# Designing a minibinder for a MarR family regulator, one mutation at a time

The target is a MarR family transcriptional regulator from Halobacteria, or possibly one domain of it. The site spans a loop from Asp6 to Pro9, Val36 in another loop, a helical stretch from Leu69 to Arg71, and the strands and loops that follow as far as Pro86.

Target sequence: MAGITDPRPPLPEWIRECYDLLCSHADPPDNGKAAVQVIEYDDATDVLLSDSELALEQRDVEYALTRLLERGYFYEVEGELRVTSPEEQC

The binder has 80 residues and faces the site mainly with its β-strands.

Starting binder sequence: SIVVWVIADEDGNVVIFIFEGDKVITISMSAKKMSEEEMLRKAKQIMEQKVAEGATIIVINQGNEELAEKLKEIAKELQQ

Nothing here is measured in a lab: the structures and the effect of every change are computed. Each mutant carries one new mutation in the binder and is compared with the baseline, the best design up to that point.

## 1. p.Asp9Arg

Asp9, on the binder's first strand, rests against target Tyr75 and forms a salt bridge with target Arg82. What happens if its charge is reversed?

Result: The predicted effect is negative. The mutant cannot be placed on the target with confidence, so its contacts are unknown. A likely cause is that arginine trades an attraction to Arg82 for a repulsion.

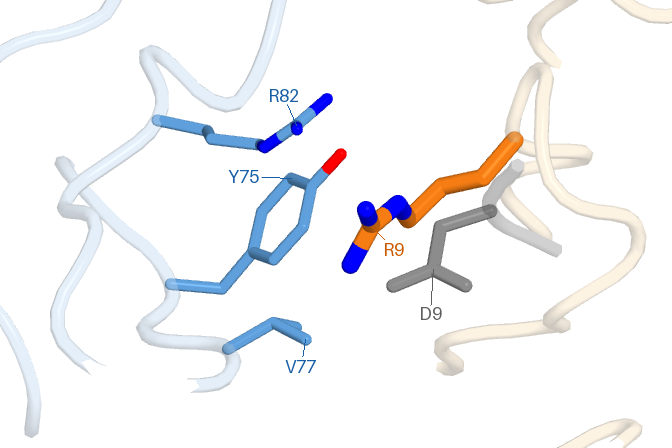
The p.Asp9Arg mutation near target Tyr75, Val77 and Arg82, with the old side chain in gray, the new one in orange and target residues in blue. These views use one predicted model apiece and draw its polar contacts as dashes; the text follows the consensus of the predictions, so the two can differ.

## 2. p.Trp5Gln

Also on the first strand, binder Trp5 lies against target Pro7, Arg8 and Thr84. How does a smaller, polar glutamine fare here?

Result: This mutant is expected to be a weaker binder. Gln5 only grazes target Pro7. Tryptophan's broad ring system probably covers a patch that a slender amide side chain cannot.

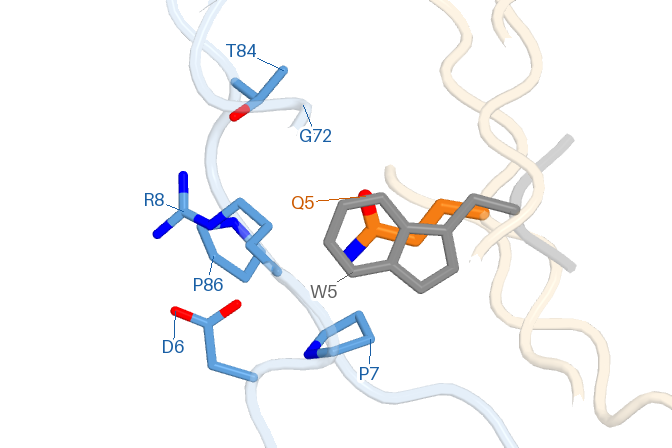
The p.Trp5Gln mutation beside target Pro7, Arg8 and Thr84.

## 3. p.Gln62Asn

Gln62, on the binder's fourth strand, hydrogen-bonds to the backbone of target Val83. What does shortening it by one carbon do?

Result: The mutation is predicted to stabilize the complex, and this mutant becomes the baseline. Asn62 keeps the hydrogen bond and also touches target Val36. The shorter amide may fit more snugly, with less flexibility to give up on binding.

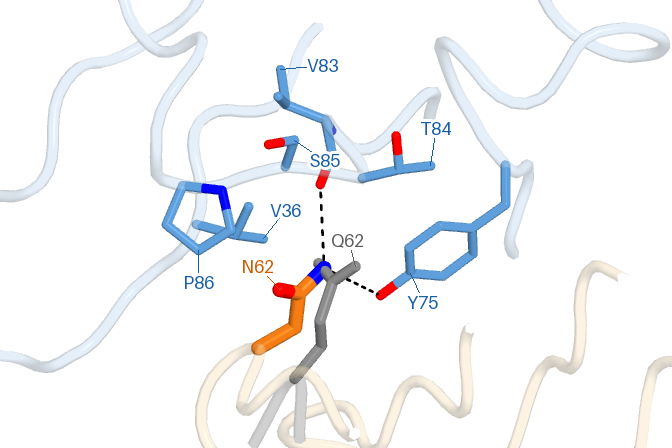
The p.Gln62Asn mutation among target Val36, Val83 and Thr84.

## 4. p.Val24Ile

On the binder's third strand, Val24 contacts target Pro9 and Glu70. What comes of one extra carbon?

Result: The predicted effect is negative. Ile24 keeps both contacts and reaches target Arg71, but binder Ile7 leaves target Thr84, binder Phe19 leaves target Pro9, and the salt bridge from binder Lys32 to target Glu78 disappears. The extra bulk may nudge the partners out of alignment.

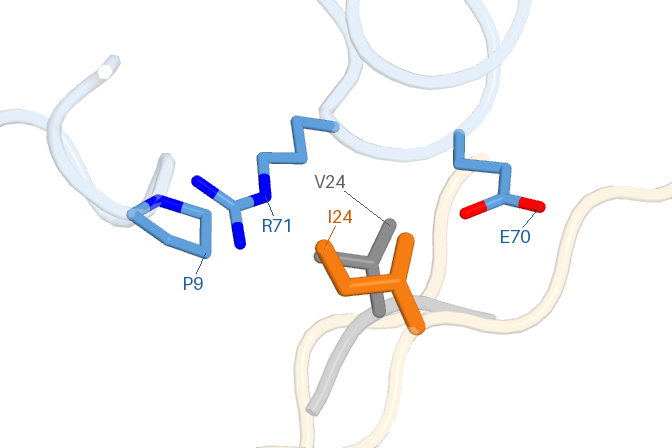
The p.Val24Ile mutation next to target Pro9, Glu70 and Arg71.

## 5. p.Trp5Glu

Binder Trp5 covers target Pro7, Thr84 and the positively charged Arg8. How does a negatively charged glutamate compare?

Result: A much weaker binder is expected. Glu5 just brushes target Pro7 and forms no salt bridge with Arg8. Binder Val24 gains target Arg71, while binder Ile60 loses target Pro86. Arg8 seems to serve here as a surface to lie against more than as a charge to pair with.

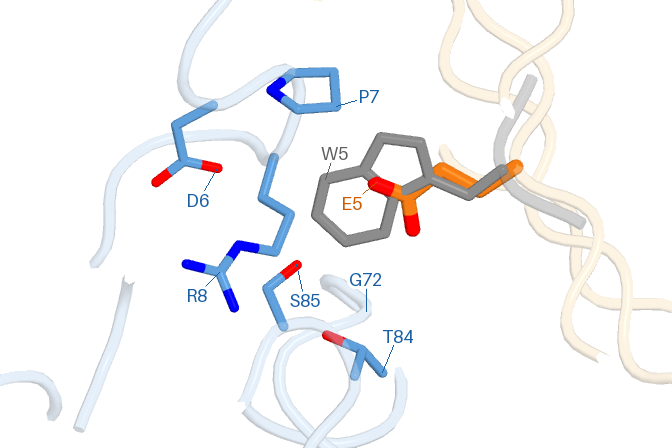
The p.Trp5Glu mutation with target Pro7, Arg8 and Thr84.

## 6. p.Ile60Pro

Ile60, on the binder's fourth strand, sits against target Pro86. What follows when proline takes its place?

Result: The change is predicted to destabilize the complex. Pro60 has no lasting contact with the target, binder Asn62 loses its hydrogen bond to target Val83, and binder Phe19 loses target Pro9. Proline lacks the backbone NH that strands use for pairing, so it may distort this strand as well as remove a contact.

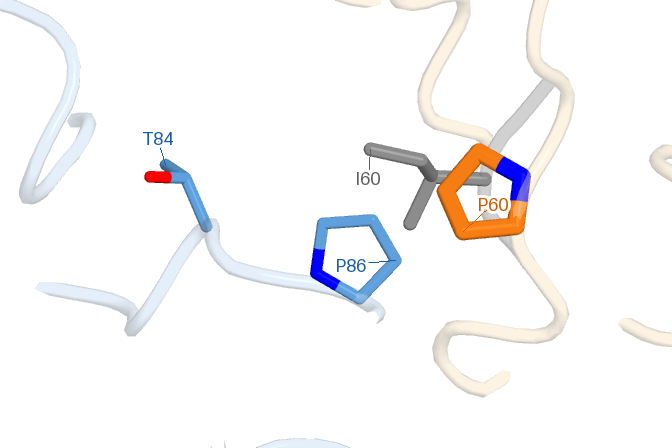
The p.Ile60Pro mutation near target Thr84 and Pro86.

## 7. p.Ile7Phe

In the baseline, Ile7 on the binder's first strand touches target Tyr75 and Thr84. How does an aromatic ring do in that space?

Result: The effect is predicted to be negative. Phe7 touches the same two residues and binder Val24 picks up target Arg71, but the hydrogen bond from binder Asn62 to target Val83 is gone. Accommodating the ring may shift the neighboring part of the interface.

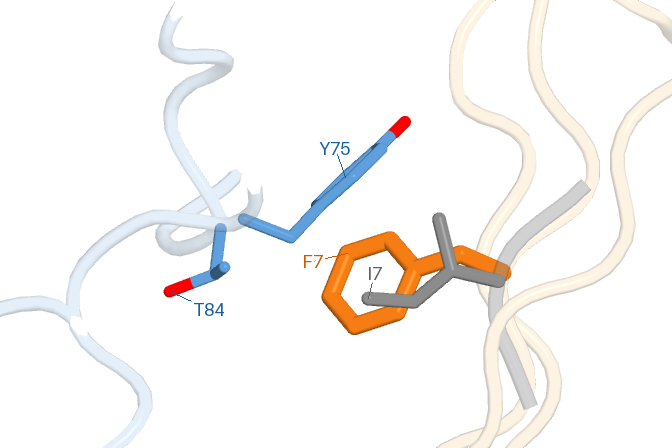
The p.Ile7Phe mutation beside target Tyr75 and Thr84.

## 8. p.Val15Ser

Val15, on the binder's second strand, leans on target Tyr75. What if it becomes a small, polar serine?

Result: This is predicted to destabilize the complex greatly. Ser15 still touches Tyr75, but the surroundings rearrange. Binder Asn13 and Asn62 meet target Val77 and Pro86, respectively, and binder Ser30 hydrogen-bonds to target Glu78. Binder Lys32 loses its salt bridge to Glu78, and binder Phe19 loses target Pro9. Valine probably offers the tyrosine ring a better nonpolar surface, and it also favors strand structure more than serine does.

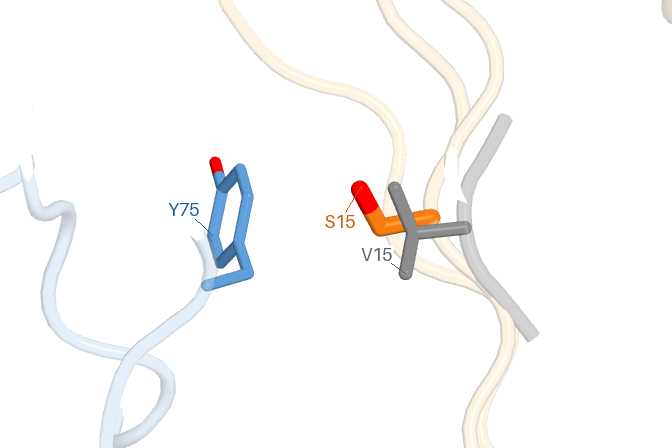
The p.Val15Ser mutation against target Tyr75.

## 9. p.Phe17Arg

Further along the second strand, binder Phe17 contacts target Gly72, Tyr75 and Thr84. How does a long, charged arginine perform here?

Result: The predicted effect is strongly negative. Arg17 hydrogen-bonds to the backbone of target Leu69 and Phe74 and still touches Gly72 and Tyr75, but not Thr84. The new bonds probably do not repay the cost of taking a charge out of water and giving up a nonpolar ring.

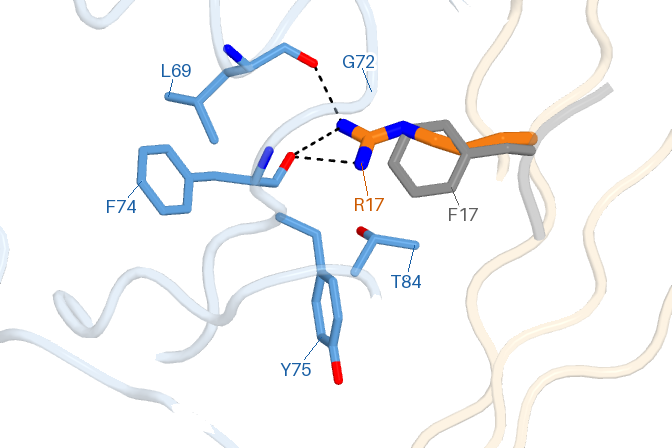
The p.Phe17Arg mutation among target Leu69, Gly72, Phe74, Tyr75 and Thr84.

## 10. p.Phe17Tyr

Tyrosine keeps the ring that binder Phe17 sets against target Gly72, Tyr75 and Thr84. What does its added hydroxyl do?

Result: The mutant is expected to be a far weaker binder. Tyr17 hydrogen-bonds to the backbone of target Leu69 and Phe74, yet of its old partners it retains only Gly72. Binder Ile60 also loses target Pro86. Satisfying the hydroxyl may draw the ring out of its preferred position.

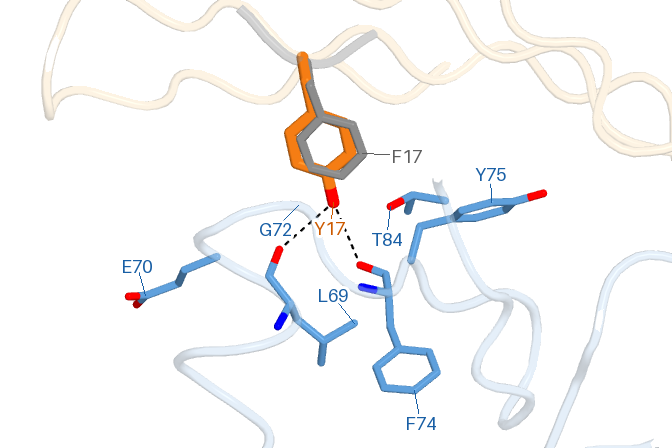
The p.Phe17Tyr mutation with target Leu69, Gly72, Phe74, Tyr75 and Thr84.

## 11. p.Phe19Trp

Phe19, on the binder's second strand, lies along target Pro7, Arg8 and Pro9. What is the effect of a larger aromatic side chain?

Result: A large destabilization of the complex is predicted. Trp19 keeps Pro7 and Arg8 but exchanges Pro9 for target Gly72. Binder Asp9, Val24 and Lys32 lose contacts with target Tyr75, Pro9 and Glu78, respectively, while binder Asn13, Ser28 and Ser30 gain contacts along target Glu76 to Glu78. Such widespread changes suggest that the bigger ring shifts the whole binder.

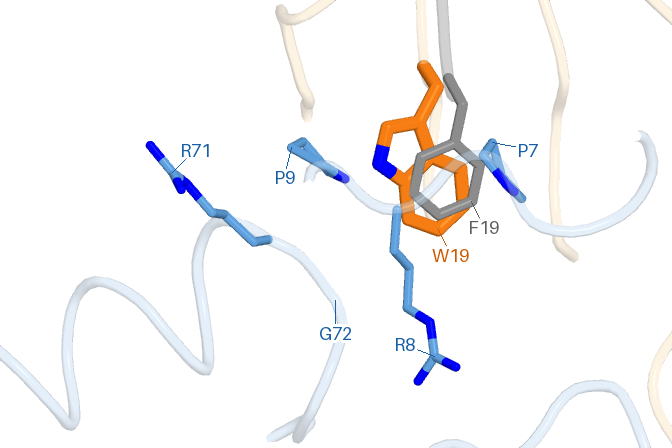
The p.Phe19Trp mutation near target Pro7, Arg8, Pro9 and Gly72.

## 12. p.Trp5Ser

Binder Trp5 spans target Pro7, Arg8 and Thr84. What happens with a small, uncharged serine instead?

Result: The predicted effect is large and negative. Ser5 makes no consistent contact with the target. Together with glutamine and glutamate, it suggests that this position depends on a large, mostly nonpolar surface.

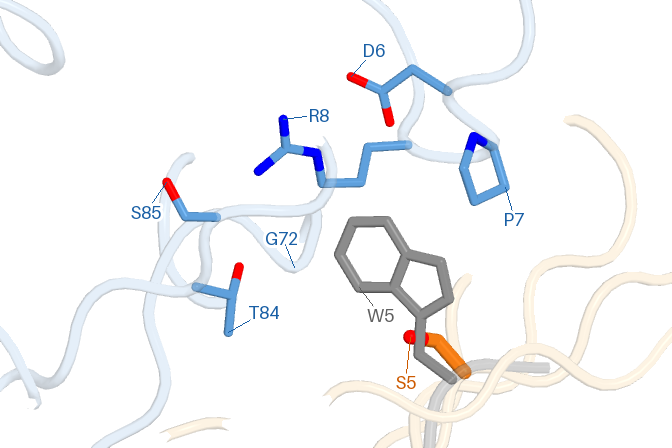
The p.Trp5Ser mutation facing target Pro7, Arg8 and Thr84.

## 13. p.Phe17Pro

Binder Phe17 reaches target Gly72, Tyr75 and Thr84. How does proline, compact and nonpolar, compare?

Result: A weaker binder is expected. Pro17 does not stay in touch with the target. Binder Asp9 no longer rests on target Tyr75, nor binder Phe19 on target Pro9, though binder Val24 gains target Arg71. The missing ring and a disturbed strand are plausible causes. The contacts do not explain why the penalty is smaller than for arginine or tyrosine.

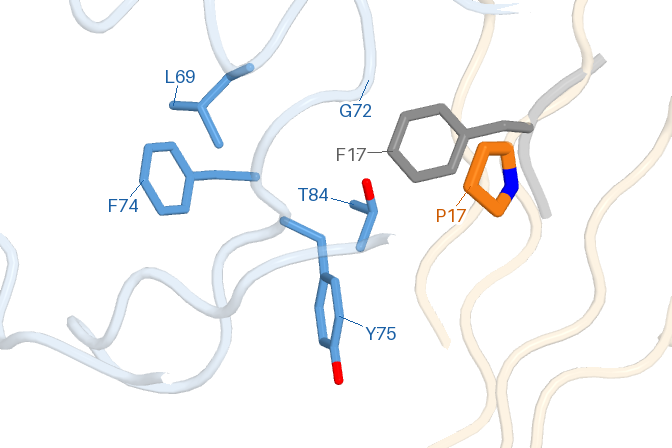
The p.Phe17Pro mutation beside target Gly72, Tyr75 and Thr84.

## 14. p.Ser28Gln

Ser28, on the binder's third strand, has no regular partner on the target. What does a longer polar side chain do here?

Result: The predicted effect is positive, and this mutant, carrying both Asn62 and Gln28, becomes the baseline. Gln28 hydrogen-bonds to the backbone of target Glu76, and binder Val24 now touches target Arg71. Glutamine probably spans a gap that serine bridges poorly, adding a bond without displacing others.

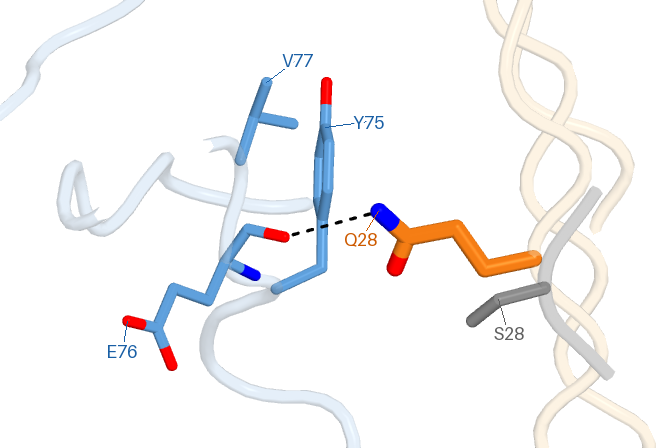
The p.Ser28Gln mutation alongside target Tyr75, Glu76 and Val77.

## 15. p.Phe17Tyr

In the new baseline, binder Phe17 still meets target Gly72, Tyr75 and Thr84. How does tyrosine fare with Gln28 present?

Result: It is predicted to destabilize the complex, though less severely than before. Tyr17 holds Gly72 and Thr84 and hydrogen-bonds to the backbone of target Phe74, while binder Val24 loses target Arg71. In both backgrounds the ring leaves target Tyr75, which suggests that the hydroxyl compromises its fit.

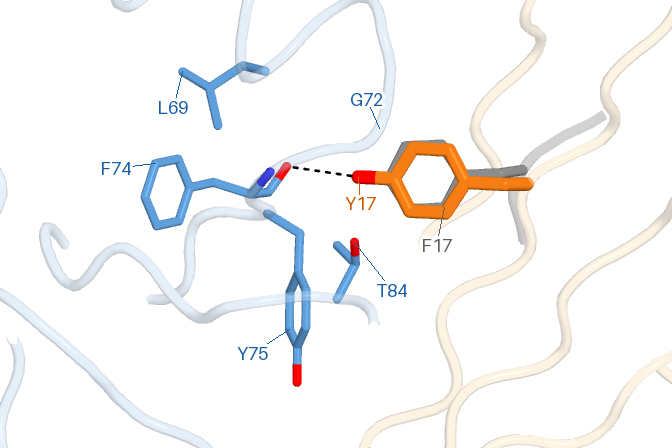
The p.Phe17Tyr mutation near target Gly72, Phe74, Tyr75 and Thr84.

## 16. p.Ile7Val

In this baseline, binder Ile7 contacts only target Thr84. What does removing one carbon do?

Result: The mutant is expected to be a weaker binder. Val7 touches target Tyr75 instead of Thr84, and binder Phe19 loses target Pro9. Since phenylalanine also fell short, isoleucine appears to match this space in size and shape.

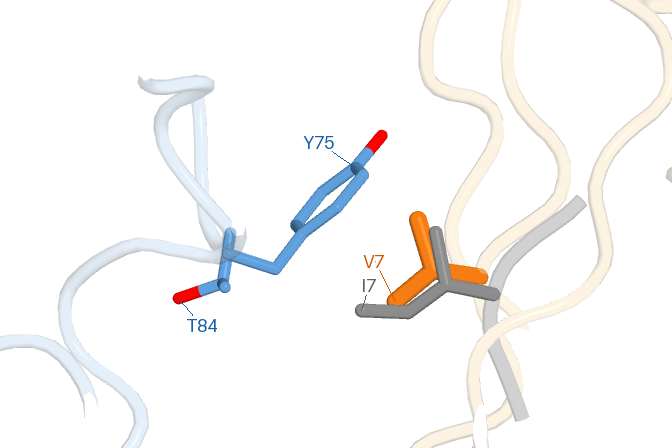
The p.Ile7Val mutation with target Tyr75 and Thr84.

## 17. p.Val24Trp

Binder Val24 now contacts target Pro9, Glu70 and Arg71. How does tryptophan, the largest side chain, do among them?

Result: The predicted effect is strongly negative. Trp24 keeps all three partners and adds a hydrogen bond to the backbone of Glu70, so the contacts alone do not explain the outcome. Crowding is a reasonable guess, since the smaller step up to isoleucine brought a smaller penalty.

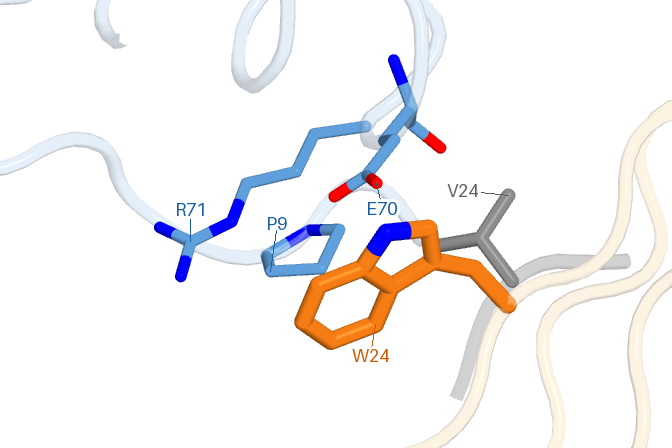
The p.Val24Trp mutation among target Pro9, Glu70 and Arg71.

## 18. p.Phe19Glu

Binder Phe19 rests on target Pro7, Arg8 and Pro9. What comes of offering this loop a negative charge?

Result: The mutation is predicted to destabilize the complex severely, and no reliable arrangement of the two proteins emerges. The prolines probably favor a nonpolar ring of phenylalanine's size, and the nearby Arg8 does not appear to make a charge worthwhile.

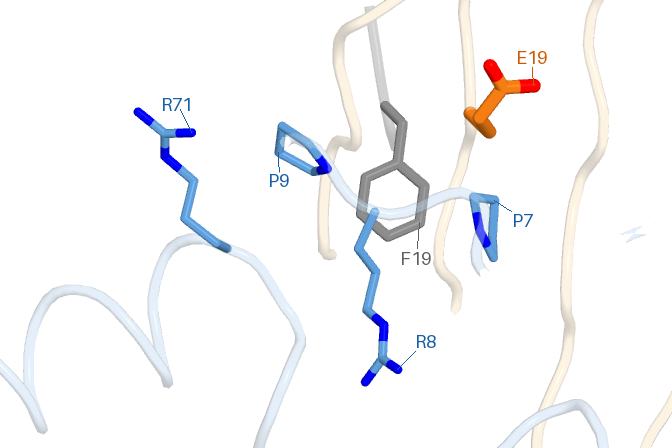
The p.Phe19Glu mutation beside target Pro7, Arg8 and Pro9.

## 19. p.Asp9Phe

In the baseline, binder Asp9 hydrogen-bonds to target Tyr75 and forms a salt bridge with target Arg82. How does an aromatic ring fare with these partners?

Result: A much weaker binder is expected. Phe9 lies against both but can make neither polar interaction. Binder Phe17 loses target Tyr75, and binder Gln28 rests on that tyrosine instead of bonding to target Glu76. As with arginine, the loss of the carboxylate is a likely cause.

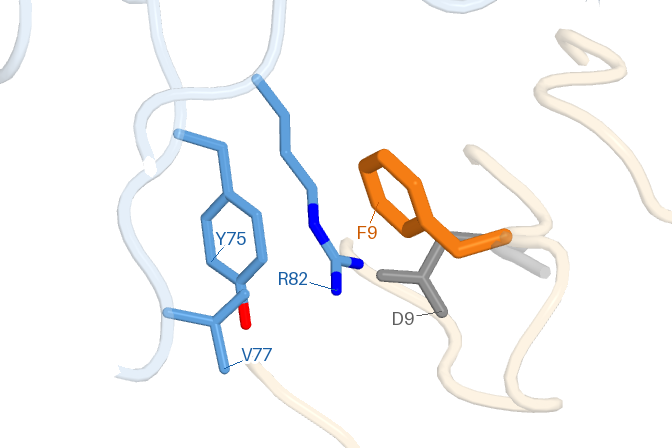
The p.Asp9Phe mutation next to target Tyr75, Val77 and Arg82.

## What this target wants from a binder

The best design is mutant 14, which combines p.Gln62Asn and p.Ser28Gln. It is expected to be a much stronger binder than the starting design, and its interface is predicted with confidence.

Final binder sequence: SIVVWVIADEDGNVVIFIFEGDKVITIQMSAKKMSEEEMLRKAKQIMEQKVAEGATIIVINNGNEELAEKLKEIAKELQQ

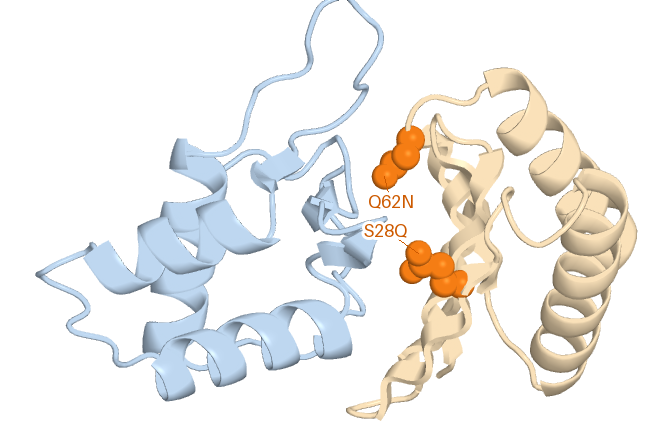
The final complex, with the target in pale blue, the binder in pale orange and the side chains that differ from the start as orange spheres.

The predictions favor a closely fitted nonpolar face. Binder Trp5 and Phe19 cover the target's loop around Pro7 and Arg8, while binder Phe17 sets a plain ring against target Gly72, Tyr75 and Thr84. Branched side chains complete the surface: binder Ile7 on target Thr84, Val15 on target Tyr75, Ile60 on target Pro86, and a small Val24 by target Pro9, Glu70 and Arg71.

Around that face, they favor a negative charge at binder position 9 for target Arg82, and amides of suitable length for the target's backbone: binder Gln28 for Glu76 and binder Asn62 for Val83. Binder Val3 touches target Pro7, and binder Asp11 and Lys32 form salt bridges with target Arg82 and Glu78, but these three positions are untested.

The predictions disfavor polar or charged replacements at binder positions 5, 15, 17 and 19, extra bulk at 7, 19 and 24, trimming Ile7, losing the acid at 9, and proline at strand positions 17 and 60. They favor a new hydrogen bond only where the existing fit is preserved.